# Antibody edits against a Microbacterium flavin-nucleotide-binding protein

This site on a flavin-nucleotide-binding protein from Microbacterium poses a mixed chemical problem: arginines and acidic residues lie among nonpolar side chains and exposed backbone, and one antibody Fv must accommodate them all. Every structure and outcome here comes from a prediction model, and real binding may differ.

Target: MRARDCWALLQGGGVGRLALVAVDGAPDLYPVDFTVHDGCLYVRSGPGSKLAALAARPQVAFETDGLDDGCRWSVVVRGQAARLDRDDEIEASGILDLVSSSPTPKHDFVCITPNRLSGRRFRVFPATAPQGAEQITGSPRVR

Starting design: VH: QVQLVQSGPEVKKPGTSMKISCKASGFTLLHYQPQWVRQARGQRLEWIGWIHLLANITNYAQKFQERVTITRDMSTSTAYMELSSLRSEDTAVYYCAASDFRTRSFLYWGQGTLVTVSS VL: DIQMTQSPSSLSASVGDRVTITCRASQSVEEYLNWYQQKPGRAPKLLIYAADDLQSGVPSRFSGSGSGTDFTLTISSLQPEDFATYYCQQGGDGTYTFGQGTKLEIK

Modelled complex:
Amino acid sequence: MRARDCWALLQGGGVGRLALVAVDGAPDLYPVDFTVHDGCLYVRSGPGSKLAALAARPQVAFETDGLDDGCRWSVVVRGQAARLDRDDEIEASGILDLVSSSPTPKHDFVCITPNRLSGRRFRVFPATAPQGAEQITGSPRVR
Amino acid sequence: QVQLVQSGPEVKKPGTSMKISCKASGFTLLHYQPQWVRQARGQRLEWIGWIHLLANITNYAQKFQERVTITRDMSTSTAYMELSSLRSEDTAVYYCAASDFRTRSFLYWGQGTLVTVSS
Amino acid sequence: DIQMTQSPSSLSASVGDRVTITCRASQSVEEYLNWYQQKPGRAPKLLIYAADDLQSGVPSRFSGSGSGTDFTLTISSLQPEDFATYYCQQGGDGTYTFGQGTKLEIK
């Protein structure tokens, strides 16, 4: 899958999984809400998240997936992540409202700068045609 | 209208430092990451590094890692690049550029700043 | 590091000619290959991004192709304003590397 197709799938935002290396060196995985703006992913995490590990080990992976007209897809992003500092300049800029529809003082925001995208897509249901040669119905066949 | 305006030309002695500014207008803070690229006379373009304005993180080309510092001032939409321990081979036109991490291209360029290092 | 090699280093052509410039990467850069035009004393101008996407405002006589390691810029019918130096640039590995350039001169 080409990078442009991966970006098209990412543009809708939603829920994904952020993978990082924890302070103790073990892998960690977080379900997160995300949005996309101009080639970067912005991730909102809940209070008490372990995002402090990113200061020492900013290399992350991110994954999201979906189902679209009988096709299952997934996109994996590898990149570097940094916490947004929420200093006076960033707070005054209004950017936190742009990257989140309902930011709160308790949430941390992370920016992922991608360096590699990969994606997969495969058919699970026929979009417009029956599966197999034996029958055609007015509705997609469930498998 | 996107514009990148750089500070004026400089003449420096070897062993000193130089610092160039690049002021942006017409950008949102999310759109583009300032990049620095140089070109010596008759030579190819050479990437130096970038800064993520919002996250305030930097990434430098290995060749420049020990001598370059890229900083920003969000209140003036200005990026800065400082190169230390100057040598005659650092004589070049220095460009700032705006890039989008999605395409990894240099879409908008400043006018360039000639830095001459002469003994 | 990924090395970028352009071919030819220079080229003479006439107005109306079809011109092809190639760029080879030392390892796969996927589709992260961009093309620039530079005239003397000026900053580079982006022509093509993502190997084959035409930048807004660039004439349709410019086209790009390729993926992985081998890429091509084509100018289908040269115009007087197309005589310049052309650079490819990769962004496939978190770094940015330019080719050595191809000078396109009037014949």

H: and L: mark the binder's heavy and light chains; unprefixed residues belong to the target. Numbering is sequential along each chain. Each mutant is compared with the working design, the best so far.

## H:F101Y, L:Y32H, L:A50D and L:D52Q

H:F101 rests on G39, C40 and T113, and L:Y32 on A3. L:A50 grazes R4, while L:D52 forms salt bridges with R2 and R4. The mutant ranks worse and is dropped.

H:Y101 keeps the phenylalanine's partners, but L:H32 loses A3, L:D50 only brushes the target, and L:Q52 meets R2 without a charge pair. Weaker light-chain contact may be responsible.

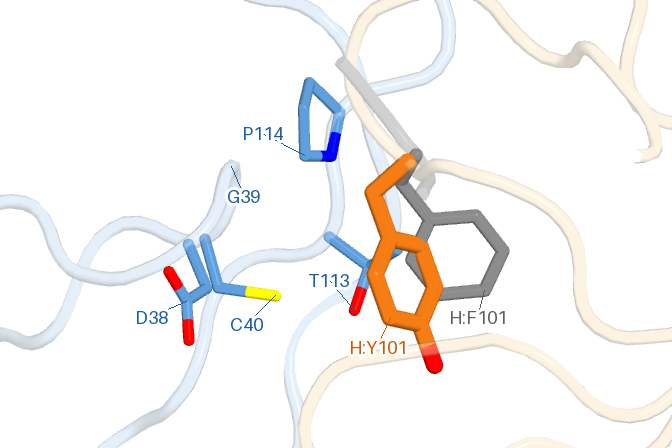
H:F101Y near G39, C40 and T113, with the old side chain gray, the new one orange and target residues blue. Each close-up shows one of several predicted models, with close polar atoms joined by dashes; the text goes by what most predictions agree on, which may be fewer bonds.

## L:D52E and L:G92A

L:D52 pairs with R2 and R4, and L:G92 skims N115. The ranking is essentially unchanged, so the starting design stays.

L:E52 pairs with R2 alone, and L:A92 finds no stable partner. The bridge to R4 appears dispensable.

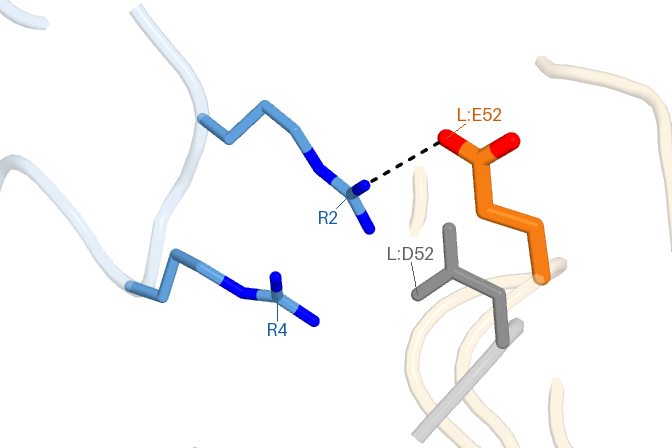
L:D52E beside R2 and R4.

## H:L54G, L:Y32R and L:G94R

H:L54 lies against Y42 and I95, L:Y32 contacts A3, and L:G94 grazes N115. By the model, this mutant is far less likely to bind, and it is discarded.

No reliable placement emerges, so new contacts cannot be read. Removing a hydrophobic side chain and adding positive charge near an arginine-rich surface are both plausible causes.

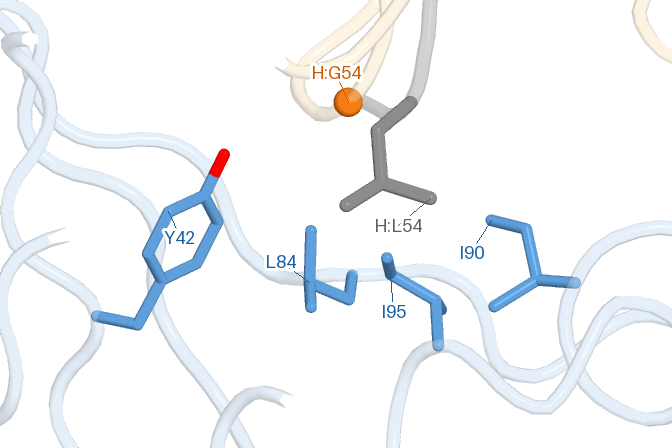
H:L54G, laid onto the earlier design's pose, near Y42, L84, I90 and I95.

## H:I57Q, H:R104H and L:D52E

H:I57 contacts A82, H:R104 touches N115 and hydrogen-bonds to its backbone, and L:D52 pairs with R2 and R4. The mutant ranks far better and becomes the working design.

H:Q57 keeps A82 and adds a hydrogen bond to T113, H:H104 bonds to the backbones of P114 and N115, and L:E52 pairs with R2. Since L:D52E appeared earlier in a neutral mutant, the heavy-chain hydrogen bonds are the likelier source of the gain.

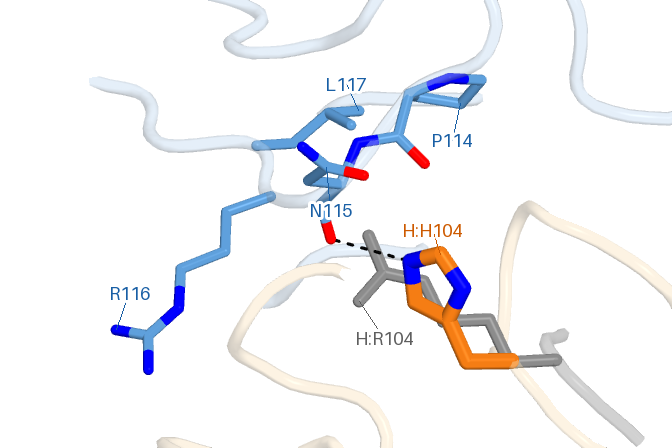
H:R104H beside P114, N115 and R116.

## H:L54I and H:R102Y

H:L54 now touches Y42, L84, A92 and S93, while H:R102 lies on W7, D38 and G39. Together the edits are predicted to stabilize the complex, and both are kept.

H:I54 nestles against Y42, L84 and I95, a more hydrophobic set of partners. H:Y102 retains the arginine's contacts and adds a hydrogen bond to the G39 backbone. Either change could account for the improvement.

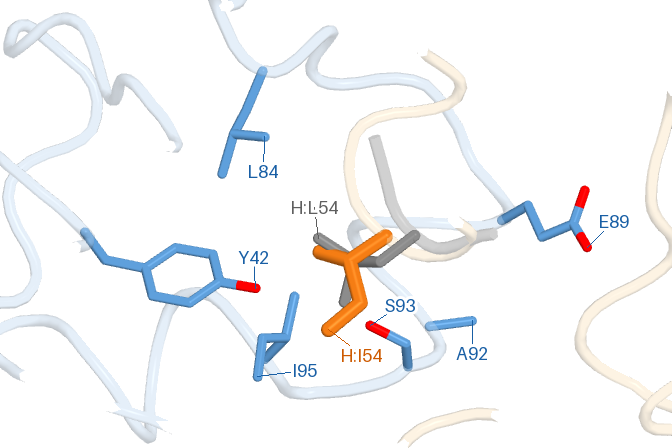
H:L54I among Y42, L84 and I95.

## H:W50E, L:E52R, L:G92R and L:D93G

H:W50 rests on Q80, L:E52 pairs with R2, the L:G92 backbone bonds to R116, and L:D93 brushes N115. The edits are predicted to destabilize the complex greatly and are dropped.

The binder shifts. H:E50 loses Q80, L:G93 still only brushes N115, and H:I54 leaves Y42 and I95. L:R52 sits near R2 and L:R92 near R116, making charge repulsion a likely contributor.

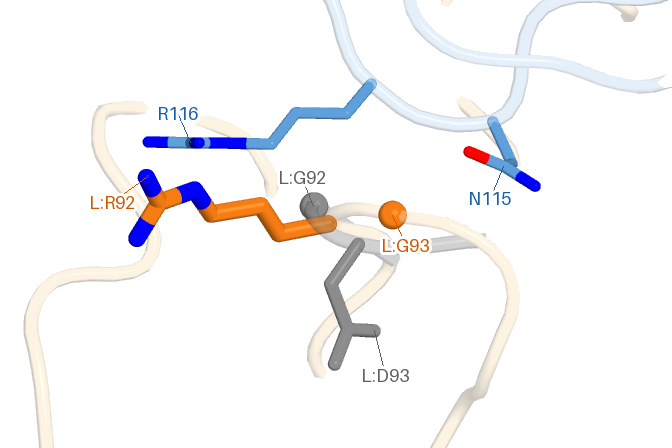
L:G92R and L:D93G near N115 and R116, with the old binder laid onto the new pose.

## L:E52L and L:D53M

L:E52 forms a salt bridge with R2, and L:D53 with R2 and R4. The mutant ranks about level with the working design, which is retained.

L:L52 and L:M53 scarcely reach the arginines. These salt bridges seem to add little, perhaps because water competes for the charged groups.

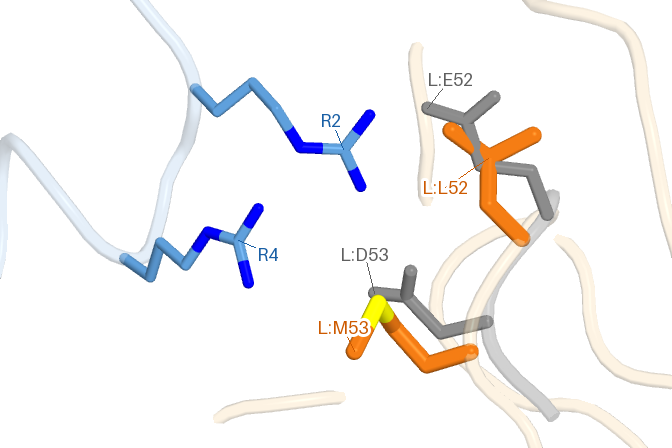
L:E52L and L:D53M beside R2 and R4.

## L:E30S and L:G92Y

Both old residues engage R116, L:E30 through a salt bridge and L:G92 through its backbone. Predicted binding is about the same, and neither edit is adopted.

L:S30 loses contact, whereas L:Y92 keeps the backbone bond, lies against R116 and adds a hydrogen bond to it. The gain may offset the loss.

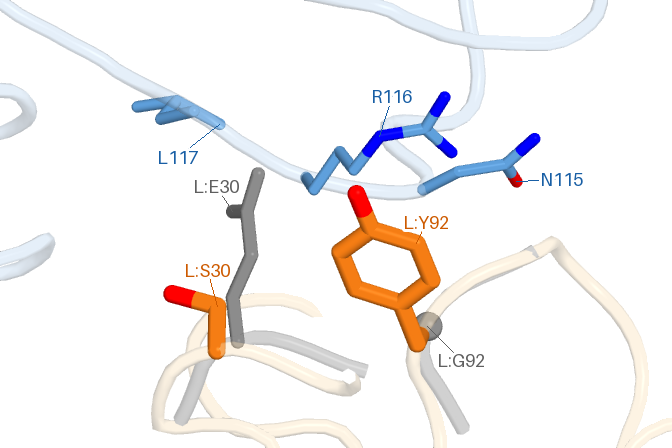
L:E30S and L:G92Y around N115, R116 and L117.

## H:T28S, H:Y102K, L:E30D and L:G92A

H:T28 has no stable partner. H:Y102 covers W7, D38 and G39, bonding to the G39 backbone, while L:E30 and L:G92 hold R116. This mutant is more likely to bind, by the model, and becomes the working design.

H:S28 remains unengaged, and H:K102 keeps only W7 and G39. L:D30 preserves the salt bridge, and L:A92 adds packing against R116 to its backbone bond. A closer fit around R116 may help, although L:G92A was also part of an earlier neutral mutant.

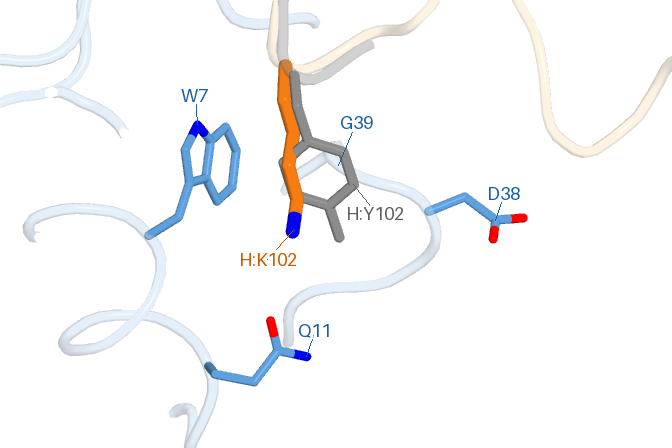
H:Y102K near W7, D38 and G39.

## H:W50F and L:G94S

H:W50 contacts Q80, and the L:G94 backbone bonds to N115. The mutant ranks worse and is set aside.

The smaller H:F50 loses Q80. L:S94 adds hydrogen bonds to Q80 and N115, but H:H104 loses its bond to the N115 backbone and L:A92 its bond to R116. The new bonds apparently fail to repay these losses.

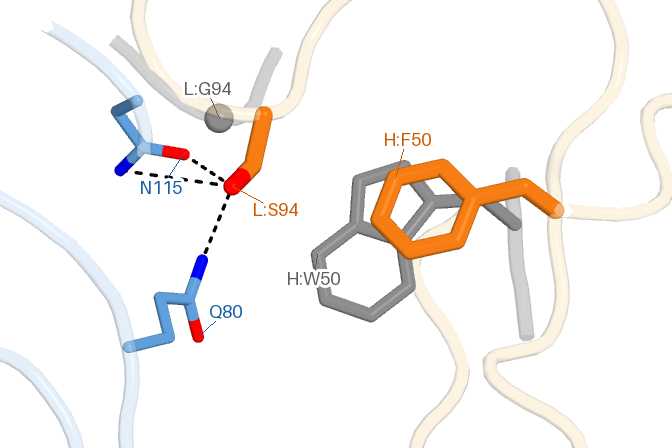
H:W50F and L:G94S beside Q80 and N115.

## H:F101M and H:K102I

H:F101 sits on G39, C40 and T113, and H:K102 on W7 and G39. The pair is predicted to destabilize the complex and is not kept.

H:M101 touches D38 and G39 but gives up C40 and T113, while H:I102 keeps the lysine's partners. A flexible chain may cover this patch less well than a flat ring.

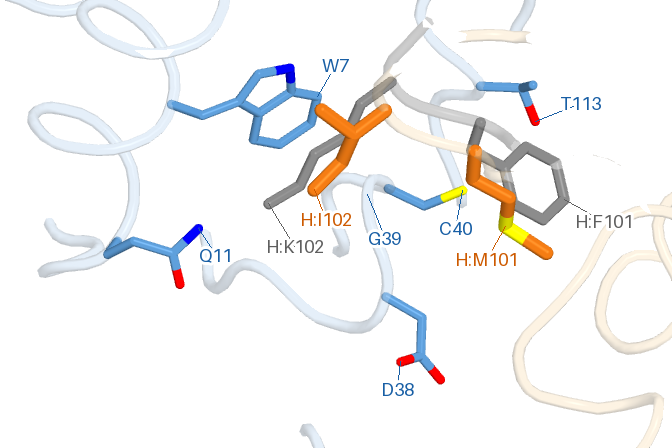
H:F101M and H:K102I near W7, G39, C40 and T113.

## H:K102E and H:H104R

H:K102 contacts W7 and G39, and H:H104 bonds to the P114 and N115 backbones. The mutant ranks worse, leaving the working design in place.

Both replacements keep these contacts, which therefore do not explain the decline. Elsewhere, L:D30 and L:Y32 lose packing against R116. Glutamate may be unfavorable near D38, or arginine near R116.

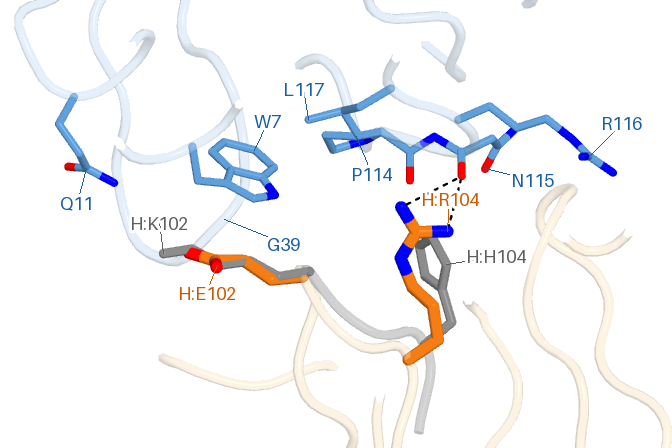
H:K102E and H:H104R near W7, G39, P114 and N115.

## H:H31N, L:E31P and L:D53Y

H:H31 hydrogen-bonds to D38. L:E31 pairs with R2 and bonds to the A3 backbone, while L:D53 pairs with R2 and R4. The model finds this mutant far less likely to bind, and it is discarded.

H:N31 touches D38 without the hydrogen bond, L:P31 only grazes A3, and L:Y53 hydrogen-bonds to R2. Because the L:D53 charge proved expendable earlier, the other edits are stronger suspects. Proline also restricts the loop's shape.

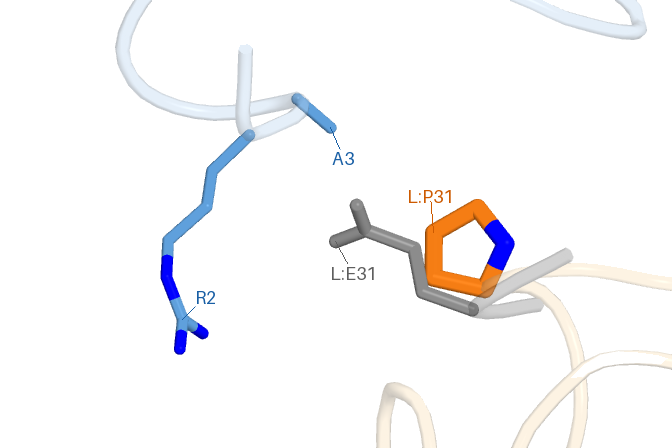
L:E31P beside R2 and A3.

## H:F101G, H:K102E and L:A92L

H:F101 covers G39, C40 and T113, H:K102 touches W7 and G39, and L:A92 meets R116 through packing and a backbone bond. The mutant ranks worse and is dropped.

H:G101 hardly touches the target, H:E102 keeps only W7, and L:L92 contacts R116 without the backbone bond. Losing the ring probably contributes, though the other edits may share the cost.

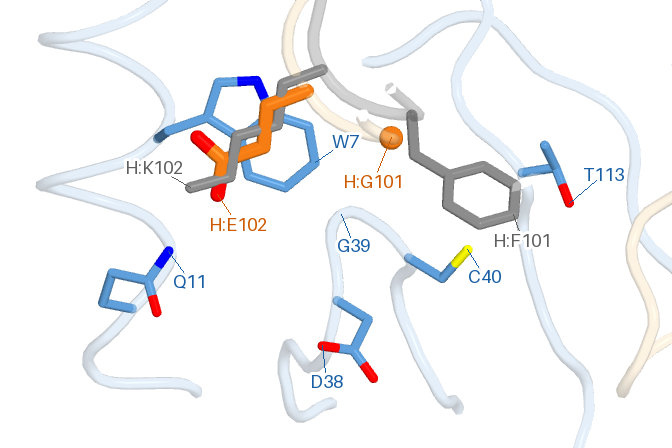
H:F101G and H:K102E near W7, G39, C40 and T113.

## The resulting design

The best design carries H:T28S, H:L54I, H:I57Q, H:R102K, H:R104H, L:E30D, L:D52E and L:G92A. It ranks far better than the start, and its interface is predicted with confidence.

Sequence: VH: QVQLVQSGPEVKKPGTSMKISCKASGFSLLHYQPQWVRQARGQRLEWIGWIHLIANQTNYAQKFQERVTITRDMSTSTAYMELSSLRSEDTAVYYCAASDFKTHSFLYWGQGTLVTVSS VL: DIQMTQSPSSLSASVGDRVTITCRASQSVDEYLNWYQQKPGRAPKLLIYAAEDLQSGVPSRFSGSGSGTDFTLTISSLQPEDFATYYCQQGADGTYTFGQGTKLEIK

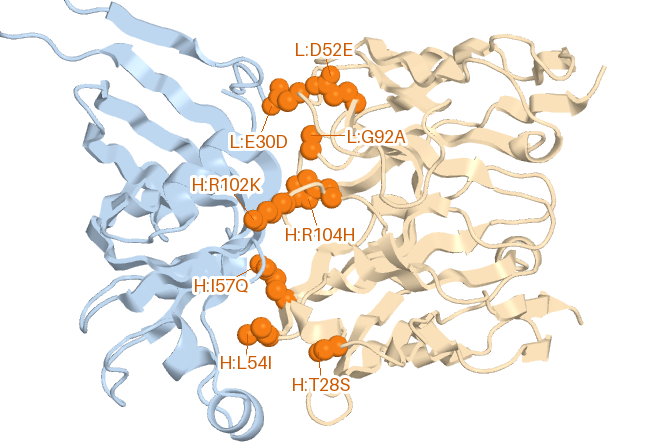
The final complex, with the target pale blue, the binder pale orange and side chains that differ from the start as orange spheres.

## What the target wants

The edits came in groups, so individual preferences are inferred. The predictions favor a branched hydrophobic residue at H:54 against L84 and I95, phenylalanine at H:101 over G39, C40 and T113, and tryptophan at H:50 on Q80. Lysine or tyrosine at H:102 suits W7 and G39.

The favored polar contacts are H:H31 with D38, H:Q57 with T113 or the A81 backbone, H:H104 with the P114 and N115 backbones, and L:E31 with R2 and A3. Around R116, the model favors acids at L:30 and L:93, tyrosine at L:32 and alanine at L:92. The acids at L:52 and L:53 appear optional.

The predictions argue against light-chain arginines facing R2 or R116, glycine at H:54 or H:101, glutamate at H:102 and proline at L:31.